# Nanobody designs against RidA

The target was the enamine deaminase RidA from Gemmatimonadaceae: MSDRRWTPVFLPPHVPLPAGAYSPAVRAGDFVYVSGQVPRDFRTGALVGETVEEQAQQVMRNLIEVLTAAGASLDDVVSATIYLVNEQDWTSVNNLWTTFFRASYPSRTTVGARLRGVLIEVSAIAYLPER

Starting nanobody, numbered sequentially along the chain: QVQLVESGGGLVQPGGSLRLSCAASGFTISTYLMNWYRQVPGQGLEWVTSINEEGTTAYADSVKGRFTVSRDNPKSTVSLQMNSLKPEDTGVYYCMALFIRKSAYAHWGQGTQVTVSS

Backbone model:
């Protein structure tokens, strides 16, 4: 019997299970917590894109898919964390970022990090009250 | 029914210019993130530029200052003005419409060839 105060988000059948011991996202009350998205094709696991901008495009597509599975959209994102291998990519990623959002932008942290085989990873929190 | 058709490709000398056009039918581009990608021989697809529904643009570093993307929603077209062309710009250019306000899904064009050589 589960006594958890949160529920996992289940992805559509065409999206394979995560490689590790984590959910793609969880819903806790009015918030959806989205695990870090990497620039890999959900179906094949293959890295998509050679440049940070190309990888960011795939990360954003993956993020949208996970948000959609939770009943949310990019418009519901209130906080995002961007992990970059090369901090000098900040401006290029920021420019692309502005094309995915409108009006006010969510809060954001962008930080340098070592990542396995990818240049960028993005996690997010969405505010999605029951209505 | 949904279709994107690119045009305006061709052979051009280094330093020259071309203007690509992408005509959409069967859907309204006004709510889509519109993108240009290119396929360089022997390499994967390379993102070139994006323009969102509000007209905000982003460019790959390799084309900044040389390429300009624009959209004309009433005419259902997106244009790519390519100036100061280099041999490295040679490839098949694809238009891609990405819906990002709910499920991410994309419509791709058939591509138009751009060849930059003397």
């Amino acid at each position: 019997m589960s006594d958890r105060r949160w529920t996992p988000v289940f992805l559509p059948p065409h999206v394979p299970l995560p490689a590790g011991a984590y959910s793609p996202a969880v819903r806790a009350g009015d918030f959806v917590y989205v695990s870090g998205q990497v620039p890999r094709d959900f179906r094949t696991g293959a890295l998509v894109g050679e440049t940070v901008e190309e990888q960011a495009q795939q990360v954003m597509r993956n993020l949208i898919e996970v948000l959609t599975a939770a009943g949310a959209s990019l418009d519901d994102v209130v906080s995002a964390t961007i992990y970059l291998v090369n901090e000098q990519d900040w401006t290029s990623v920021n420019n692309l970022w502005t094309t995915f959002f409108r009006a006010s932008y969510p809060s954001r942290t962008t930080v340098g990090a070592r990542l396995r085989g990818v240049l960028i990873e993005v996690s997010a929190i969405a505010y999605l009250p029951e209505r | 029914q949904v279709q994107l058709v690119e045009s305006g490709g061709g052979l051009v000398q280094p330093g020259g210019s071309l203007r690509l056009s992408c005509a959409a039918s069967g859907f309204t581009i006004s709510t889509y993130l519109m993108n240009w990608y290119r396929q360089v021989p022997g390499q994967g697809l390379e993102w070139v530029t994006s323009i969102n529904e509000e007209g905000t643009t982003a460019y790959a570093d390799s084309v900044k200052g040389r390429f300009t993307v624009s959209r004309d929603n009433p005419k259902s077209t997106v244009s790519l003005q390519m100036n100061s062309l280099k041999p490295e710009d040679t490839g098949v250019y694809y238009c891609m419409a990405l819906f990002i306000r709910k499920s991410a899904y994309a419509h791709w064009g058939q591509g138009t060839q751009v060849t930059v050589s003397s």

All structures and binding outcomes here were predicted by computation, and none was measured.

1. The edit A106E, in the binder's CDR3, was predicted to be strongly beneficial. Alanine had only grazed R61, on a target helix, whereas glutamate formed a salt bridge with it. Pairing that positive charge was the likely source of the gain, and this candidate became the incumbent.

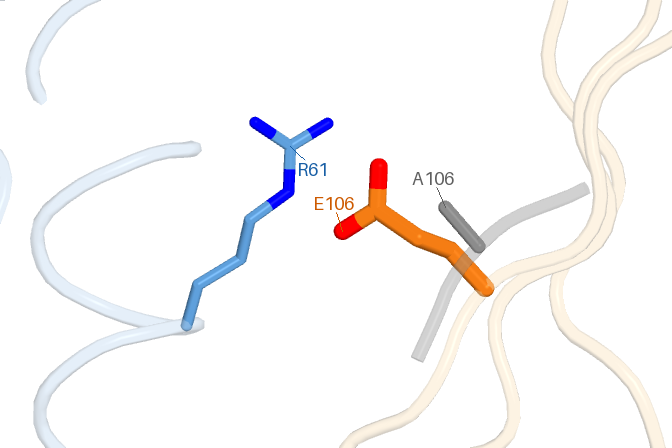
A106E and target R61, with the old side chain in gray, the new one in orange and the target in blue. Dashes in these pictures mark polar contacts in a single prediction; only those that persist from model to model count as bonds in the text.

2. K102R, also in CDR3, was neutral in the prediction and was not kept. Lysine had hydrogen-bonded through its backbone to target T68, while arginine merely brushed target S73. Elsewhere, binder T57 and R101 gained contacts and binder E54 lost its packing with target R102, so the changes may have canceled out.

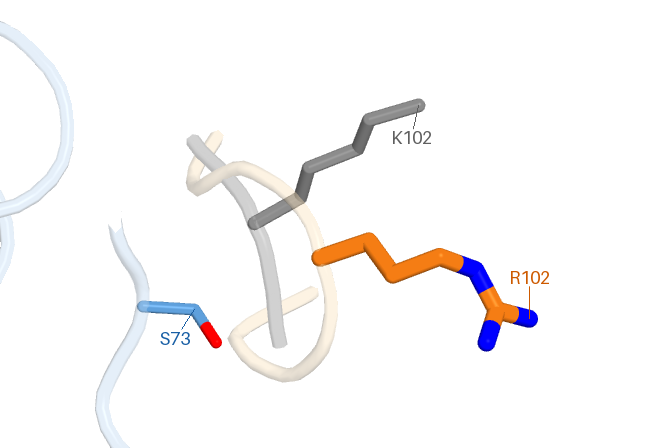
K102R and target S73.

3. A104L, in CDR3, was predicted to be beneficial. Alanine had rested against target I64, and leucine reached R61 as well, plausibly covering more of the helix's nonpolar surface. Binder N52, E54 and R101 also gained hydrogen bonds to the backbone of target F101, A103 and F100, respectively. The edit was carried forward.

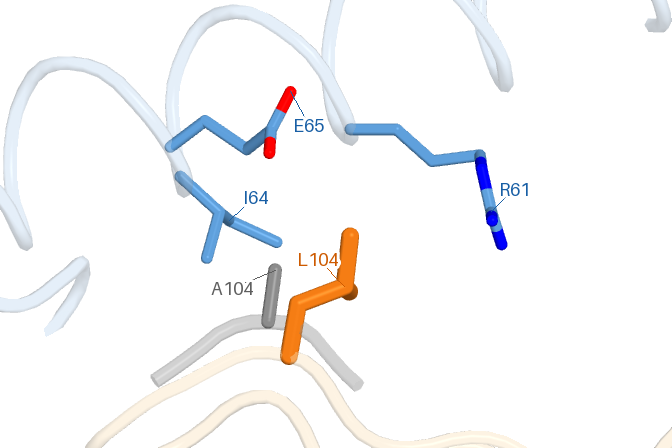
A104L and target R61, I64 and E65.

4. For the neighboring edit Y105K, the predicted effect was beneficial, making this candidate the incumbent. Neither tyrosine nor lysine held a steady contact with the target, and the bonds from binder N52 and E54 to target F101 and A103 disappeared. The contacts did not explain the gain.

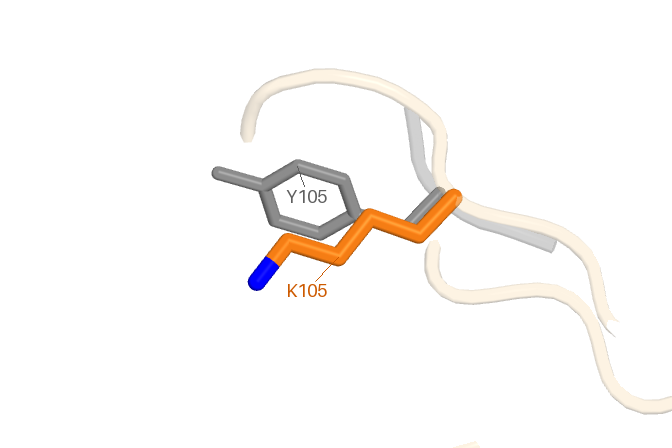
Y105K, with no target residue close enough to be drawn.

5. E106T was predicted to be strongly deleterious and was dropped. Glutamate's salt bridge with target R61 vanished, and threonine made no lasting contact in its place. A short, uncharged side chain apparently could not substitute for the acid.

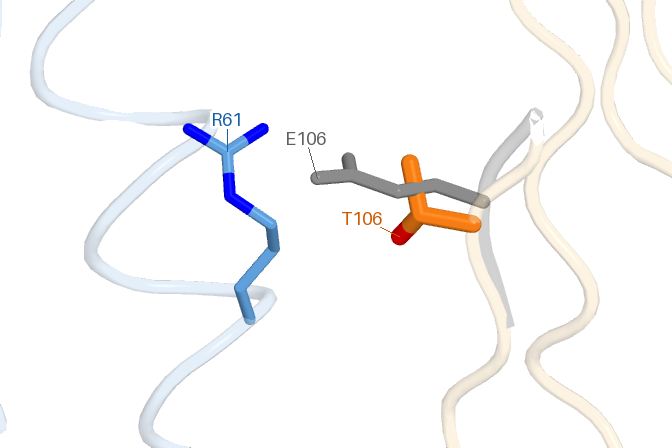
E106T and target R61.

6. The prediction for E106F was also strongly deleterious. Phenylalanine lay against target R61, as aromatic rings often do with arginine, but could not form glutamate's salt bridge. This suggested that charge pairing mattered more than contact alone, and the incumbent kept E106.

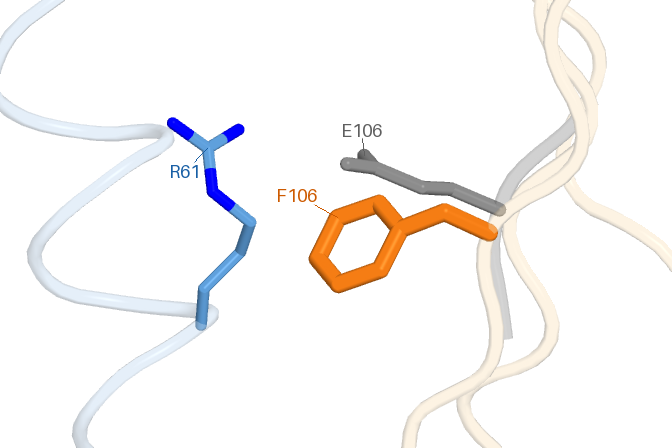
E106F and target R61.

7. S103Y, in CDR3, came out as neutral in the prediction. Serine had made glancing contact with target T68, and tyrosine only skimmed T68 and I64. The ring seemed to find no surface to settle against, and serine stayed.

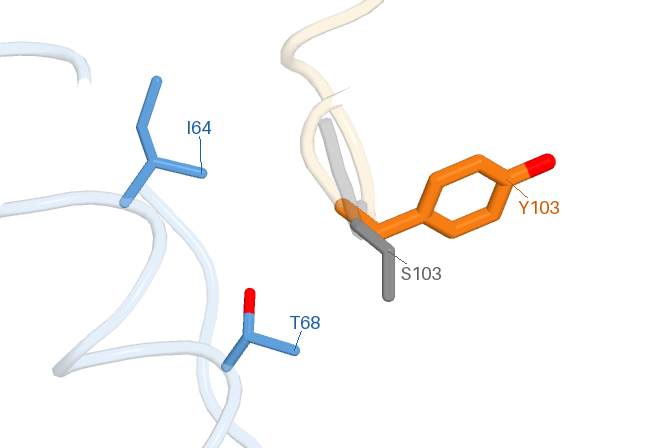
S103Y and target I64 and T68.

8. R101L, in CDR3, was predicted to be strongly deleterious. Arginine had formed a salt bridge with target D75, hydrogen-bonded to the backbone of F100 and lain against R102 despite their like charges. Leucine managed only a faint contact with target S73. A purely nonpolar side chain probably suited this polar site poorly, and the edit was discarded.

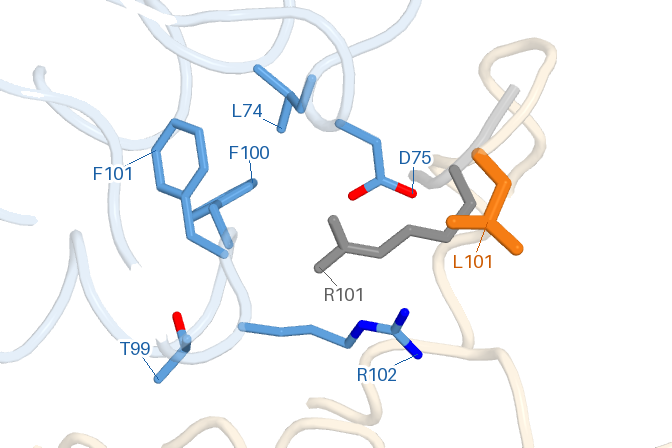
R101L and target L74, D75, T99, F100, F101 and R102.

9. With R101Y, the predicted effect was strongly deleterious, so arginine remained. Tyrosine pressed against target D75 and R102 and hydrogen-bonded to R102, but lost the salt bridge and the bond to F100. Binder E54 and K102 gained hydrogen bonds to target A103 and T68. The long, rigid side chain may have fitted badly, though the contacts alone did not account for so large a loss.

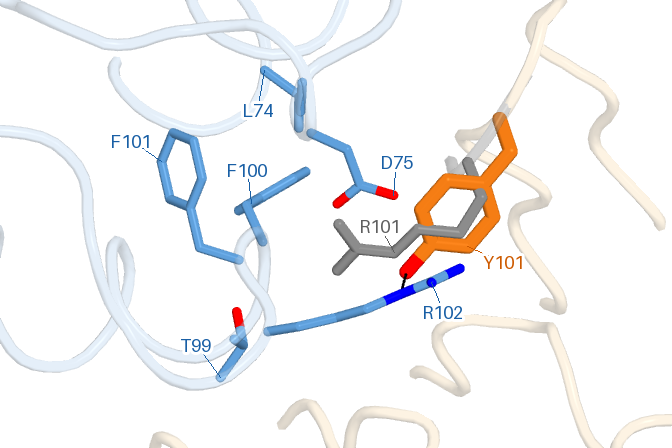
R101Y and target L74, D75, T99, F100, F101 and R102.

10. L104V was predicted to be deleterious and was set aside. Leucine had spanned target R61 and I64, while the shorter valine met I64 and E65. The backbone of binder K102 gained a hydrogen bond to target T68, which apparently did not make up for the lost reach to R61.

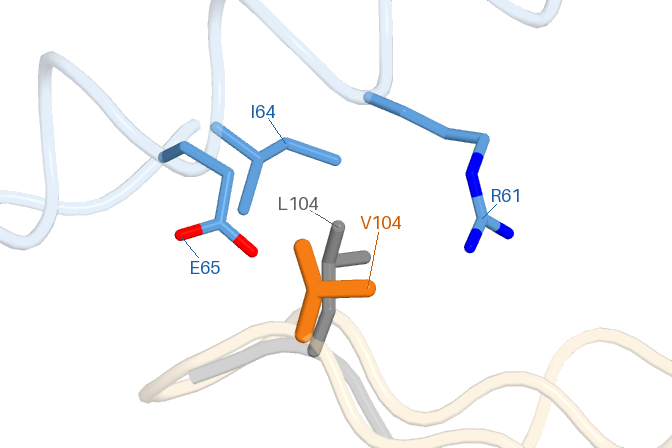
L104V and target R61, I64 and E65.

11. E106P was strongly deleterious in the prediction and was not adopted. The candidate could not be placed reliably on the target, so its contacts were unknown. Proline removed the charge that had paired with target R61 and may also have distorted CDR3.

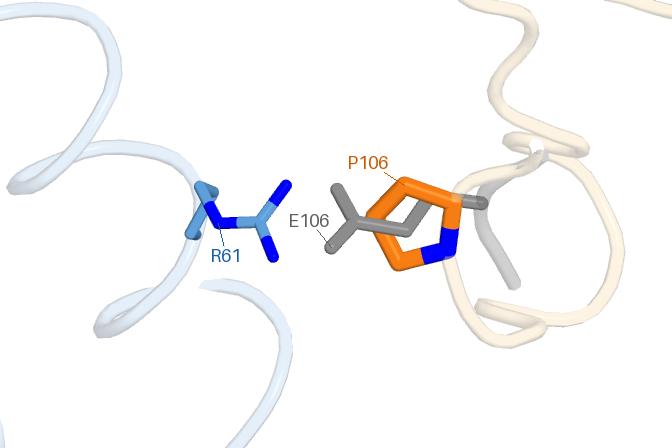
E106P, laid onto the earlier design's pose, and target R61.

12. E106Y was predicted to be deleterious. Tyrosine gave up the salt bridge with target R61 and formed no stable contact of its own. The penalty was smaller than for threonine, phenylalanine or proline, for reasons the contacts did not reveal. Glutamate was retained.

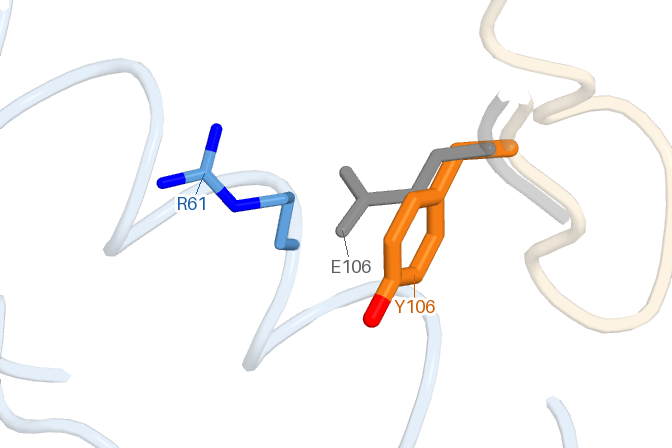
E106Y and target R61.

13. In CDR2, T56N was predicted to be beneficial. Threonine had simply leaned against target T98, whereas asparagine kept that contact and added a hydrogen bond to the T98 backbone. Its amide probably reached a backbone group that threonine's hydroxyl could not. This candidate became the incumbent.

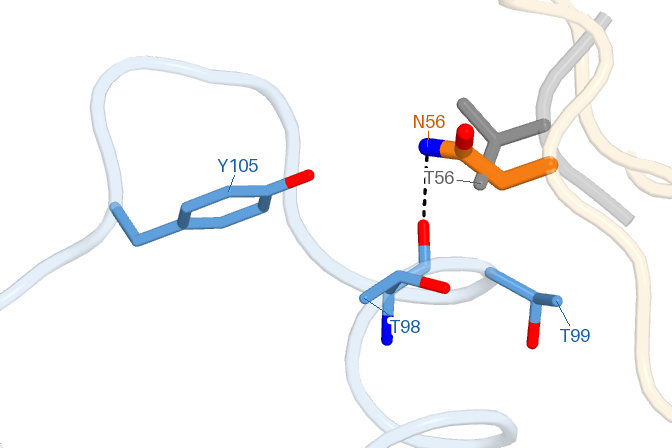
T56N and target T98, T99 and Y105.

14. The predicted effect of L104P was deleterious, and leucine stayed. Proline touched target I64 and T68 but, like alanine and valine, missed R61. Binder Y37 gained a hydrogen bond to R61, but binder W47 lost its backbone bond to target E54, binder A58 lost contact with target N95, and binder E46 came near the like charge of target E54. Proline may have shifted the wider interface.

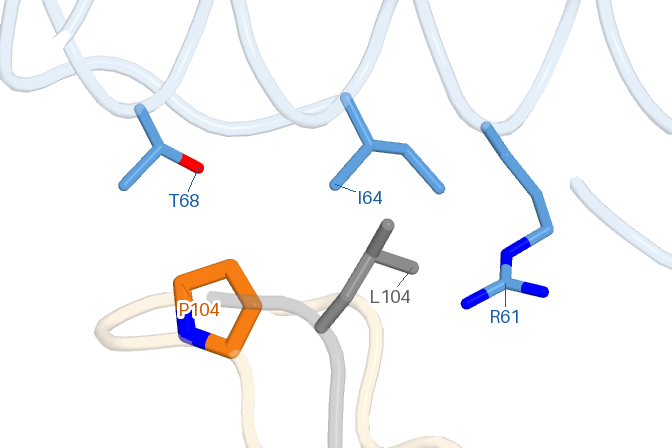
L104P and target R61, I64 and T68.

15. R101H was predicted to be neutral, leaving the incumbent unchanged. Histidine lay against target R102 and hydrogen-bonded to it, giving up arginine's salt bridge with D75 and its bonds to S73 and F100. Relief of the repulsion with R102 may have compensated, but leucine and tyrosine had removed that too. The salt bridge thus appeared dispensable, perhaps only when the replacement was both compact and polar.

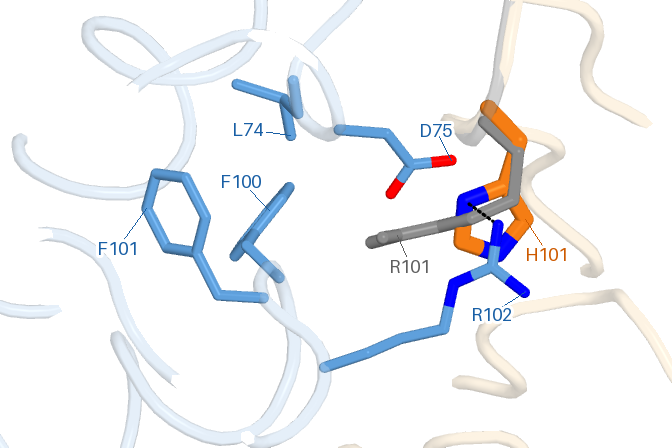
R101H and target L74, D75, F100, F101 and R102.

16. For S50E, in CDR2, the prediction was strongly deleterious, and the edit was dropped. Serine had been in slight contact with target T99, and the glutamate candidate yielded no trustworthy binding arrangement. A longer, charged side chain may have lacked room or a partner there.

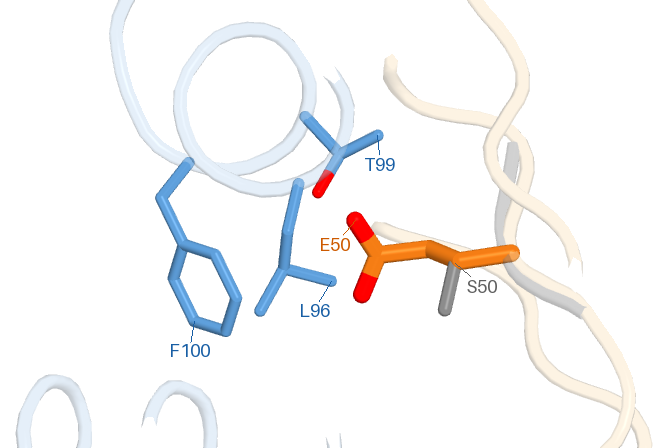
S50E, laid onto the earlier design's pose, and target L96, T99 and F100.

17. T57S, in CDR2, was predicted to be neutral and was not carried forward. Both threonine and serine made only light contact with target N95 and T99, suggesting that the methyl group contributed little.

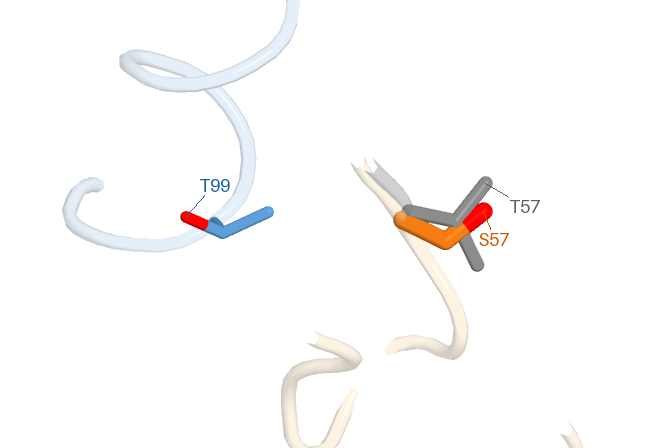
T57S and target T99.

The best design was candidate 13, combining T56N, A104L, Y105K and A106E. It had a confidently modelled interface and was predicted to bind far better than the start: QVQLVESGGGLVQPGGSLRLSCAASGFTISTYLMNWYRQVPGQGLEWVTSINEEGNTAYADSVKGRFTVSRDNPKSTVSLQMNSLKPEDTGVYYCMALFIRKSLKEHWGQGTQVTVSS

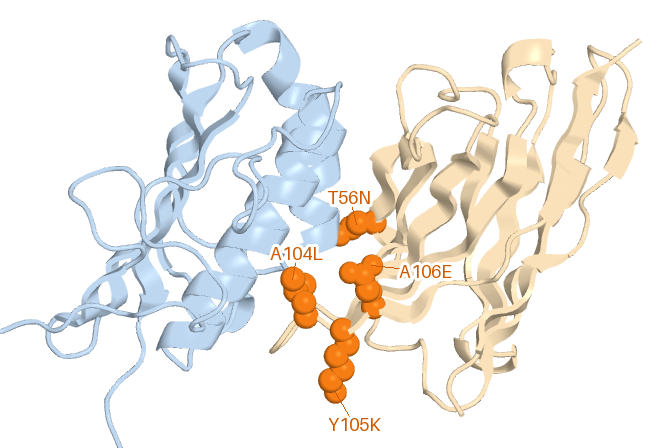
The final complex, with the target in pale blue, the binder in pale orange and the side chains that differ from the start as orange spheres.

The predictions favored, above all, a binder that engaged target R61. That meant glutamate at binder position 106 to pair with its charge, and leucine at 104 to span R61 and I64. Uncharged residues at 106 and smaller ones at 104 all fared worse. At binder position 101, facing target D75 and R102, arginine or histidine was favored over leucine or tyrosine.

In CDR2, the predictions favored asparagine at 56, which joined binder N52 in hydrogen-bonding to the target backbone around T98 and T99. They argued against glutamate in place of the small binder S50. Lysine was preferred to tyrosine at binder 105 without a clear structural reason, and the edits at 57, 102 and 103 made little difference.

The rest of the modelled interface relied largely on nonpolar side chains that were never varied. Binder L33 and I100 met target F100, with I100 also against I64, while framework W47 covered target E53, E54, Q57 and L96. Overall, the predictions favored keeping this nonpolar footprint and adding polar groups where the target offered a charge or backbone partner.